Nanobody mutations against a maleylpyruvate isomerase N-terminal domain

The target was a maleylpyruvate isomerase N-terminal domain-containing protein from Micrococcales.

Target sequence: MTEHASQLCRQAQARLMHRVVQLTDKDIRSPSLLPDWTVGHVLTHLARNADAHSRRLSGALHGRDVPKYESGQEQRRNEIQEGSTRSAREIIADLNVSMSHLEEIFTQCTSSRVA

Starting nanobody, numbered sequentially along the chain: QVQLQESGGGLVQAGGSLRLSCTYSGQSISYLTMGWFRQAPGKERETVATIDPGVLFTQYADAVKGRFTISRDNAKDTVYLEMNSLKPEDTAVYYCASKDVRYSTKGFDNWGQGTQVTVSS

Here is the predicted structure of the unmutated complex.
Amino acid sequence: MTEHASQLCRQAQARLMHRVVQLTDKDIRSPSLLPDWTVGHVLTHLARNADAHSRRLSGALHGRDVPKYESGQEQRRNEIQEGSTRSAREIIADLNVSMSHLEEIFTQCTSSRVA
Amino acid sequence: QVQLQESGGGLVQAGGSLRLSCTYSGQSISYLTMGWFRQAPGKERETVATIDPGVLFTQYADAVKGRFTISRDNAKDTVYLEMNSLKPEDTAVYYCASKDVRYSTKGFDNWGQGTQVTVSS
């Protein structure tokens, strides 16, 4: 992975957060393009995906083989459903934390290879 | 066992200022919503101020707006409460608390032991 690709990912994440932080409680309850999912479901799903990528990258940095699947499909759906009921502020903070953590680990990966 | 440690409380005259500090001894506050709460004798604990990760959102109780400022220093794993123009009604035990916004909708679940703030007339 190159330093340029890492910078592009950080820029894309920053643009996403810039748009997301403006969302209201009404906005996150709005239907998404995915059947039966609100915007809140989508954002919660993105946060949990970022957590999964962070675990996999962190494991790779420490020589651990992290499984692709960490929990069952039903448990994953329940986590997303529960998370989608939070306020906009809570969902946005969750996504910001999850993406920031992934960015930090991603930086460690690119720095280790460059050094 | 206690991961949050408050300091900076004390006795101060009305109109005075204090700065409270709360140090986290866990992994990092970078991923935590931090808050200051207070409880006067015989009253329920109330929110004073909260600050989200990345300083995305701050929130203040109406009674302290314009007088108190919450801030965080992630490098020191510390959150601060600057209290200015203090009033006798600000007298309370002040608690630092945290929550990891990724895991729970149950509110703040990690609390310090508190520090006394007493504002004399």
């Amino acid at each position: 992975m190159t330093e340029h690709a890492s910078q592009l990912c950080r820029q894309a994440q920053a643009r996403l957060m810039h748009r997301v932080v403006q969302l209201t409680d009404k906005d996150i309850r709005s239907p998404s393009l995915l059947p039966d999912w609100t915007v809140g479901h989508v954002l919660t799903h993105l946060a949990r995906n970022a957590d999964a990528h962070s675990r996999r990258l962190s494991g790779a940095l420490h020589g651990r083989d992290v499984p692709k699947y960490e929990s069952g499909q039903e448990q994953r759906r329940n986590e997303i459903q529960e998370g989608s009921t939070r306020s906009a502020r809570e969902i946005i903070a969750d996504l910001n934390v999850s993406m920031s953590h992934l960015e930090e680990i991603f930086t460690q990966c690119t720095s280790s290879r460059v050094a | 066992q206690v991961q949050l440690q408050e300091s900076g409380g004390g006795l101060v005259q009305a109109g005075g200022s204090l700065r409270l500090s709360c140090t986290y001894s866990g992994q990092s506050i970078s991923y935590l919503t931090m808050g200051w709460f207070r409880q006067a004798p015989g009253k329920e604990r109330e929110t004073v101020a909260t600050i989200d990760p990345g300083v995305l959102f701050t929130q203040y109780a109406d009674a302290v707006k314009g007088r108190f400022t919450i801030s965080r220093d992630n490098a020191k794993d510390t959150v601060y409460l600057e209290m200015n123009s203090l009033k006798p009604e600000d007298t309370a035990v002040y608690y630092c608390a945290s929550k990891d916004v990724r895991y729970s909708t149950k509110g703040f679940d990690n609390w310090g032991q508190g520090t006394q703030v007493t504002v004399s007339s």

All structures were modeled rather than measured, so every effect on binding is a prediction.

Trial 1 put glutamate in place of the nanobody's Arg102, a CDR3 residue that rested against target Val97. As a result, much of the predicted affinity was lost. The variant could not be placed reliably on the target, perhaps because the new negative charge was repelled by nearby target Asp51 and Asp94.

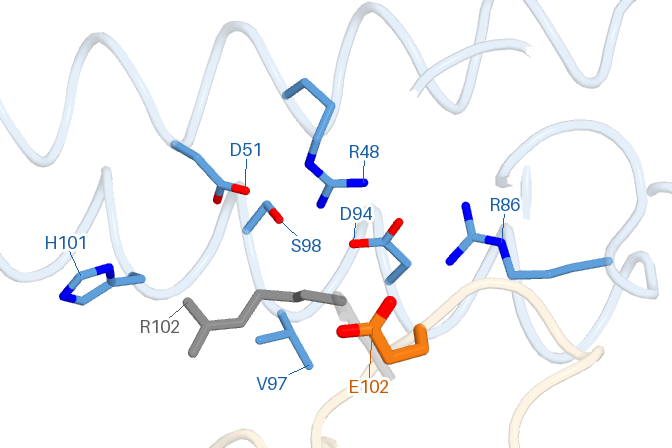
Glutamate in place of Arg102, overlaid on the parent pose near target Asp51, Asp94 and Val97, with the old side chain gray, the new one orange and target residues blue. Only one of the repeated predictions is pictured each time, with dashes for its possible hydrogen bonds; a bond that most other predictions lack is treated as absent in the text.

Trial 2 evaluated aspartate in place of Gly54, a CDR2 residue that grazed target Asn96. It hurt predicted binding severely and left the pose uncertain. An acid may have been poorly accommodated against this part of the target helix.

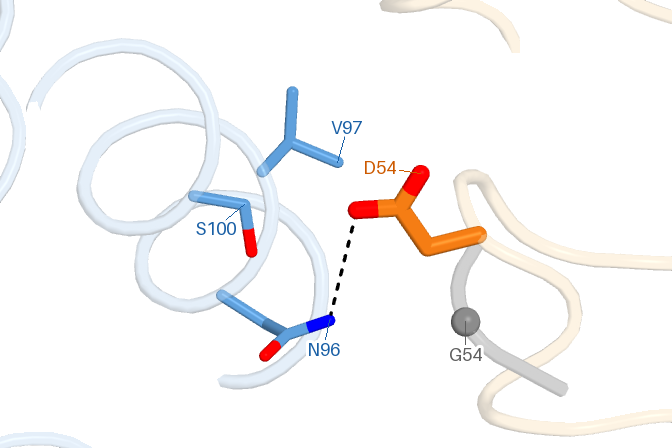
Aspartate in place of Gly54, with target Asn96, Val97 and Ser100.

Trial 3 introduced glutamine in place of CDR2 Leu56, which lay against target Val21 and Asn96. Predicted binding held about steady. The glutamine made no consistent contact, suggesting that the leucine's packing had contributed little. The parent sequence was kept.

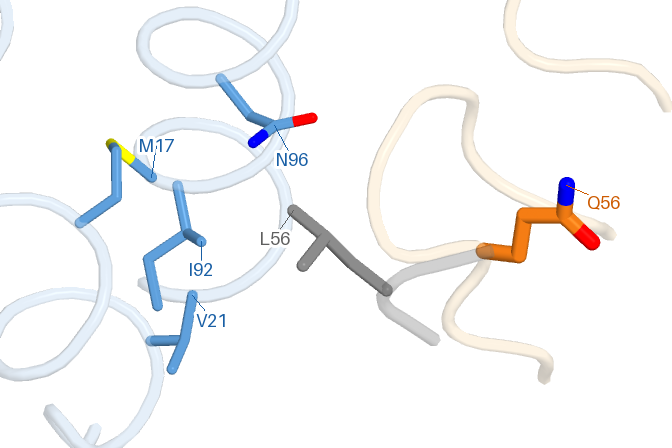
Glutamine in place of Leu56, with target Val21, Ile92 and Asn96.

Trial 4 placed arginine at CDR2 position 52, where aspartate formed a salt bridge with target Arg89. With this mutation, the nanobody became a far weaker predicted binder. No dependable pose emerged, probably because a long, positive side chain now faced another arginine.

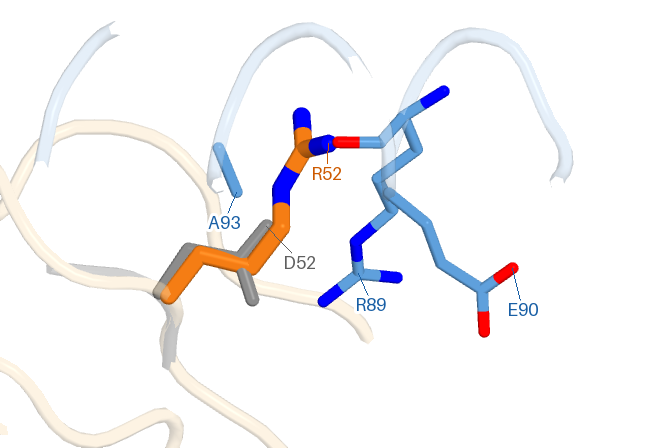
Arginine in place of Asp52, overlaid on the parent pose near target Arg89, Glu90 and Ala93.

Trial 5 put leucine in place of CDR2 Pro53, which sat against target Val97. Computed affinity fell sharply as a result, and the binding geometry was unresolved. Leucine may have been too bulky, or the loop may have needed proline's backbone constraint.

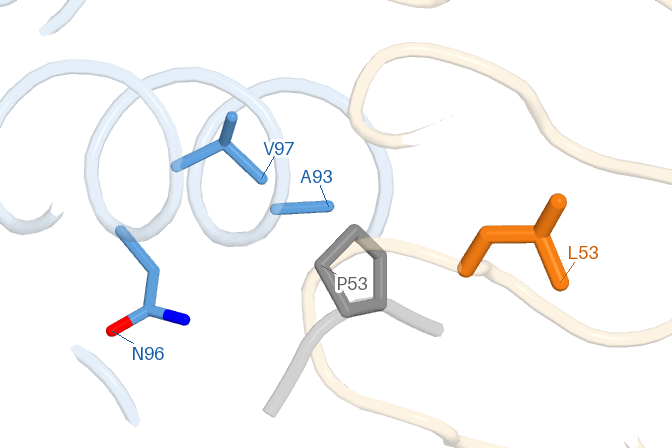
Leucine in place of Pro53, with target Ala93, Asn96 and Val97.

Trial 6 evaluated serine in place of Gly54, at the light contact with target Asn96. It neither helped nor hurt predicted binding appreciably. The serine leaned on Asn96 and hydrogen-bonded to it, while nanobody Tyr31 gained a hydrogen bond to target His101. These bonds may merely have replaced bonds to water. Glycine was retained.

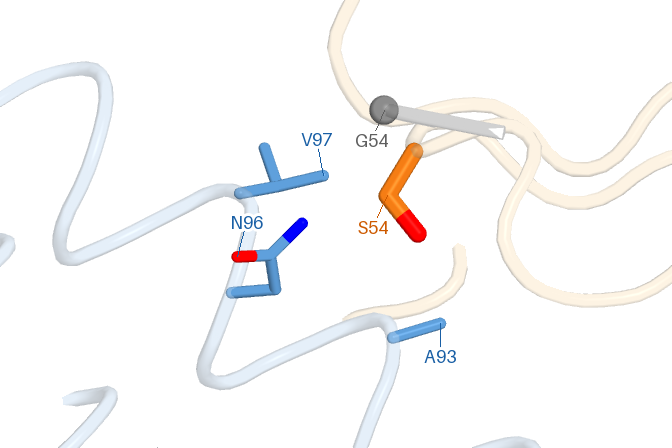
Serine in place of Gly54, with target Ala93, Asn96 and Val97.

Trial 7 introduced histidine in place of CDR1 Tyr31, whose ring lay on target Val97. Modeled binding stayed about level. Histidine kept that contact, so the smaller ring apparently served as well. The parent sequence was unchanged.

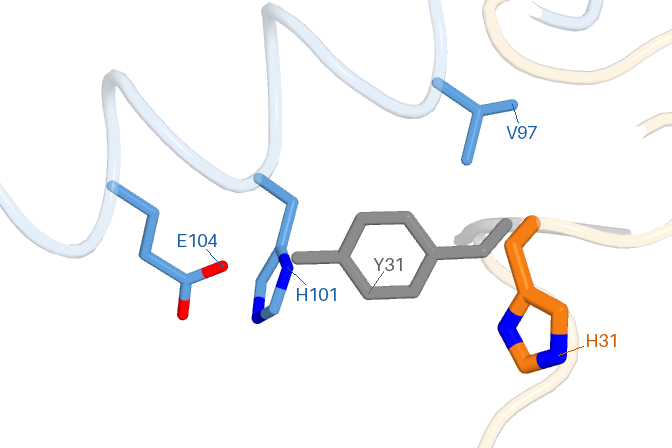
Histidine in place of Tyr31, with target Val97, His101 and Glu104.

Trial 8 put arginine in place of Gly54, beside target Asn96. The nanobody became neither a clearly tighter nor a clearly weaker predicted binder, and the mutation was not kept. The arginine ran along target Asn96 and Ser100 and formed a salt bridge with target Glu104. Nanobody Tyr31 gained a hydrogen bond to target His101, but nanobody Asp52 lost its salt bridge to target Arg89, so the changes may have canceled. There was evidently room for a large side chain.

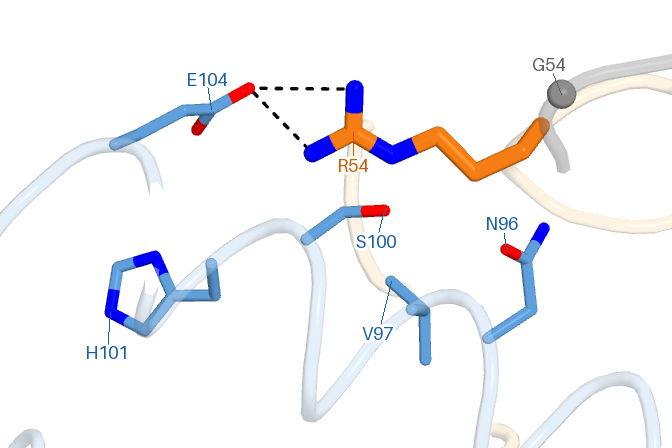
Arginine in place of Gly54, with target Asn96, Ser100 and Glu104.

Trial 9 put tyrosine in place of Arg102, at its contact with target Val97. As a result, predicted affinity dropped steeply, and no convincing pose was found. Since a neutral ring fared badly as glutamate had, the position probably depended on arginine's charge or flexible reach.

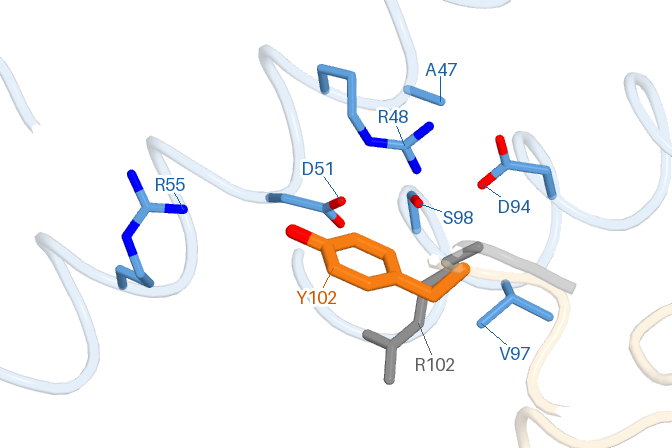
Tyrosine in place of Arg102, overlaid on the parent pose near target Arg48, Asp51, Asp94 and Val97.

Trial 10 evaluated glutamate in place of Gly54, which only brushed target Asn96. It hurt predicted binding, though less than aspartate had, and the pose was again uncertain. With serine and arginine tolerated, negative charge was the likely problem, possibly through repulsion from target Glu104.

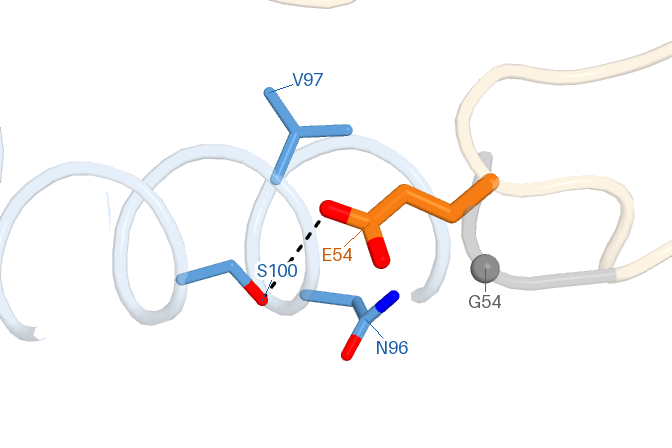
Glutamate in place of Gly54, with target Asn96, Val97 and Ser100.

Trial 11 introduced alanine in place of the nanobody's Ser104, a CDR3 residue with no persistent target contact. Predicted binding improved, and this variant became the parent sequence. The alanine lightly touched target Glu82, Thr85 and Arg86. A methyl group may have settled there more easily than a hydroxyl that had to shed water, although such faint contacts did not fully explain the gain.

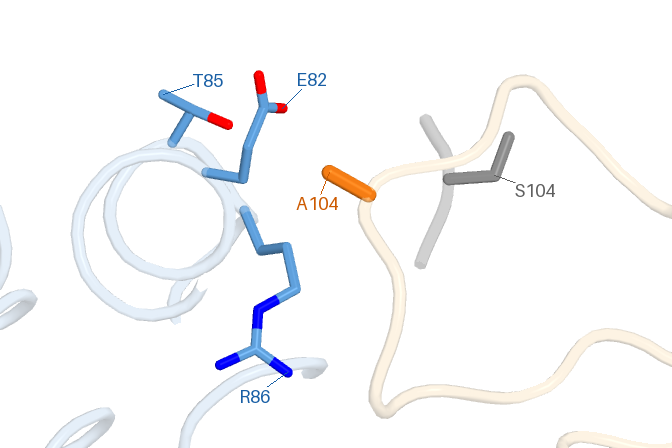
Alanine in place of Ser104, with the earlier nanobody overlaid on the new pose near target Glu82, Thr85 and Arg86.

Trial 12 put isoleucine in place of Asp52, which in the new parent both pressed against target Arg89 and formed a salt bridge with it. Once it was introduced, the nanobody became a tighter predicted binder, and the mutation was carried forward alongside Ala104. The isoleucine only skimmed target Arg89 and Ala93. Nanobody Gln59 lost its hydrogen bond to Arg89, while nanobody Arg102 came to rest against target Arg48. The salt bridge was thus dispensable, perhaps because it had not repaid the cost of stripping water from the aspartate.

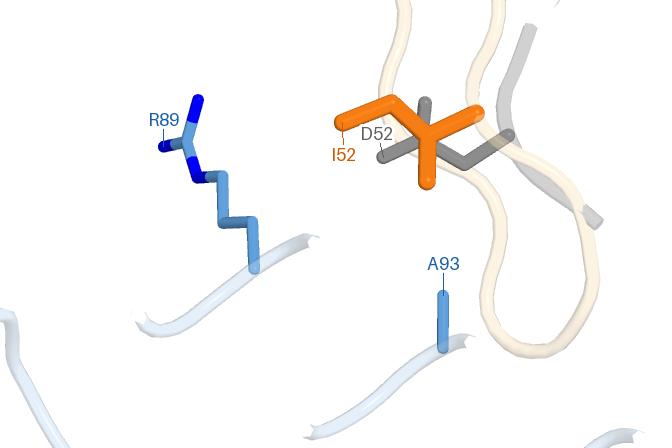
Isoleucine in place of Asp52, with target Arg89 and Ala93.

Trial 13 put arginine in place of Ala104, which lay lightly against target Glu82, Thr85 and Arg86. Predicted affinity was lost as a result. The arginine hydrogen-bonded to Thr85 but formed no salt bridge with Glu82. Its bulk, or its charge near Arg86, may have outweighed the new bond.

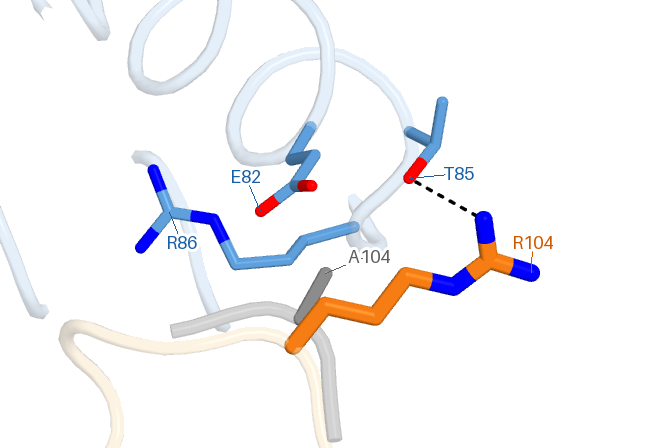
Arginine in place of Ala104, with target Glu82, Thr85 and Arg86.

Trial 14 evaluated glycine in place of Pro53, by then in slight contact with target Ala93 and Val97. It hurt modeled binding. The glycine grazed those residues and target Asn96, and nanobody Phe57 gained contact with target Ile92. Contacts did not account for the decline, but with both larger and smaller replacements faring worse, proline probably helped shape CDR2.

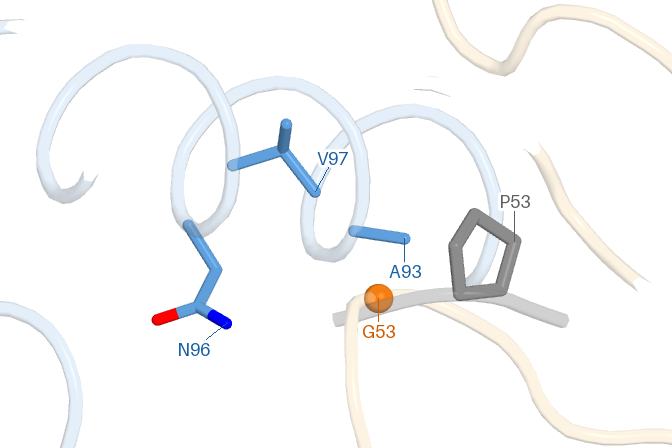
Glycine in place of Pro53, with target Ala93, Asn96 and Val97.

Trial 15 introduced serine in place of Ala104, restoring the original residue at the light contact with target Glu82, Thr85 and Arg86. Predicted binding declined, so alanine stayed. The serine hydrogen-bonded to Thr85, and nanobody Ile52 sat more firmly on target Arg89. Both polar replacements had bonded to Thr85 yet trailed alanine, suggesting that this spot suited a small nonpolar group.

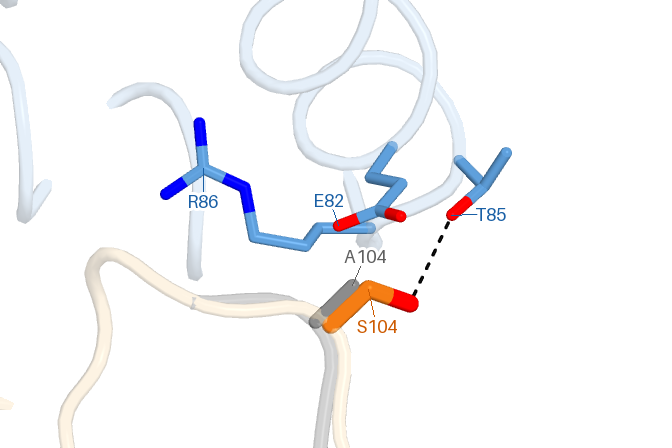
Serine in place of Ala104, with target Glu82, Thr85 and Arg86.

Trial 16 put tyrosine in place of CDR3 Val101, whose backbone hydrogen-bonded to target Arg86 and whose side chain met target Asp94. The nanobody became a much weaker predicted binder, without a trustworthy pose. The large ring probably did not fit where valine had, and may have displaced the backbone bond.

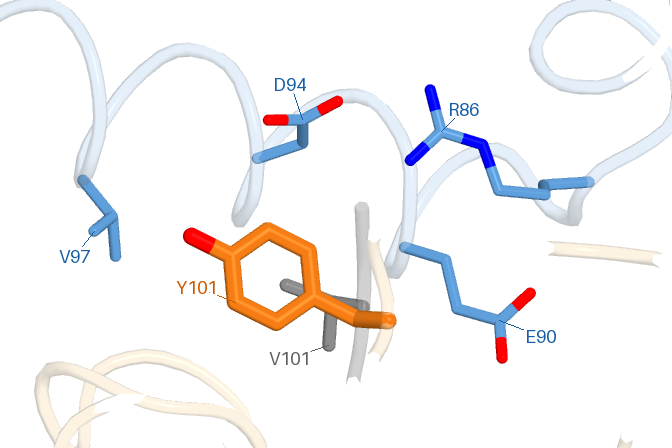
Tyrosine in place of Val101, with target Arg86, Glu90, Asp94 and Val97.

Trial 17 put arginine in place of Tyr31, which in this parent lay against target Val97 and Ser98. As a result, predicted affinity was gained, and the mutation was kept. The arginine formed a salt bridge with target Asp51 and a hydrogen bond with Ser98, while the backbone of nanobody Arg102 gained a hydrogen bond to target Arg86. These interactions apparently outweighed the like charge of target Arg48 close by. Histidine, tried in an earlier parent, presumably lacked the reach and stable charge for such a bridge.

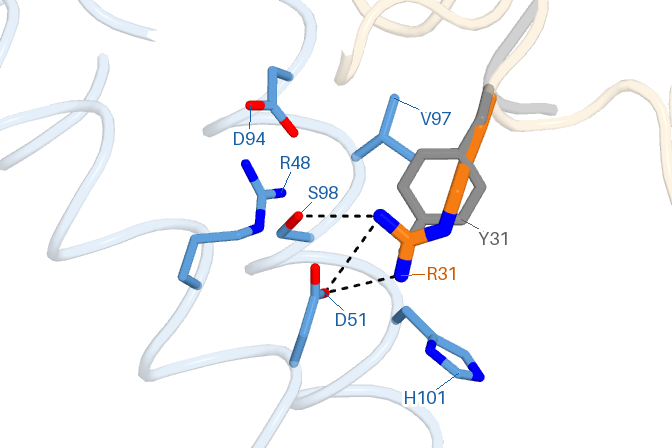
Arginine in place of Tyr31, with target Arg48, Asp51, Val97 and Ser98.

The best design carried arginine in place of Tyr31, isoleucine in place of Asp52 and alanine in place of Ser104. It was predicted to bind far better than the starting nanobody, with moderate confidence in the modeled interface.

Final sequence: QVQLQESGGGLVQAGGSLRLSCTYSGQSISRLTMGWFRQAPGKERETVATIIPGVLFTQYADAVKGRFTISRDNAKDTVYLEMNSLKPEDTAVYYCASKDVRYATKGFDNWGQGTQVTVSS

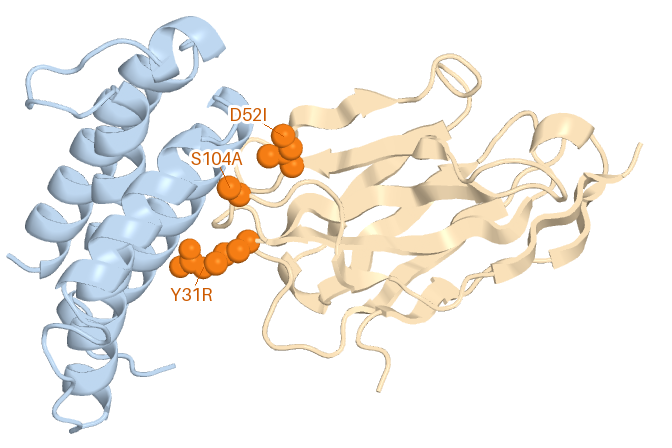
The whole final complex, with the target pale blue, the nanobody pale orange and the side chains that differ from the start as orange spheres.

The predictions favored a binder lying along the target's largely helical surface from Glu82 to His101 and reaching across to Arg48 and Asp51. In CDR3, Val101 and Arg102 held target Arg86 through their backbones, with the compact valine against target Glu90 and Asp94 and the arginine against target Arg48. Positive side chains suited the target's acids, with Arg31 pairing with Asp51 and Lys99 with Glu90. In CDR2, nonpolar Ile52 and Phe57 covered target Arg89, and Val55 met target Asn96, although Val55, Phe57 and Lys99 were never varied. Proline was preferred at nanobody position 53 and alanine at 104, while position 56 tolerated losing its contacts.

In the nanobody, the predictions argued against acids at 54 or 102, tyrosine at 101 or 102, arginine at 52, leucine or glycine at 53, and serine or arginine at 104. An added hydrogen bond or salt bridge was not enough on its own to improve predicted binding.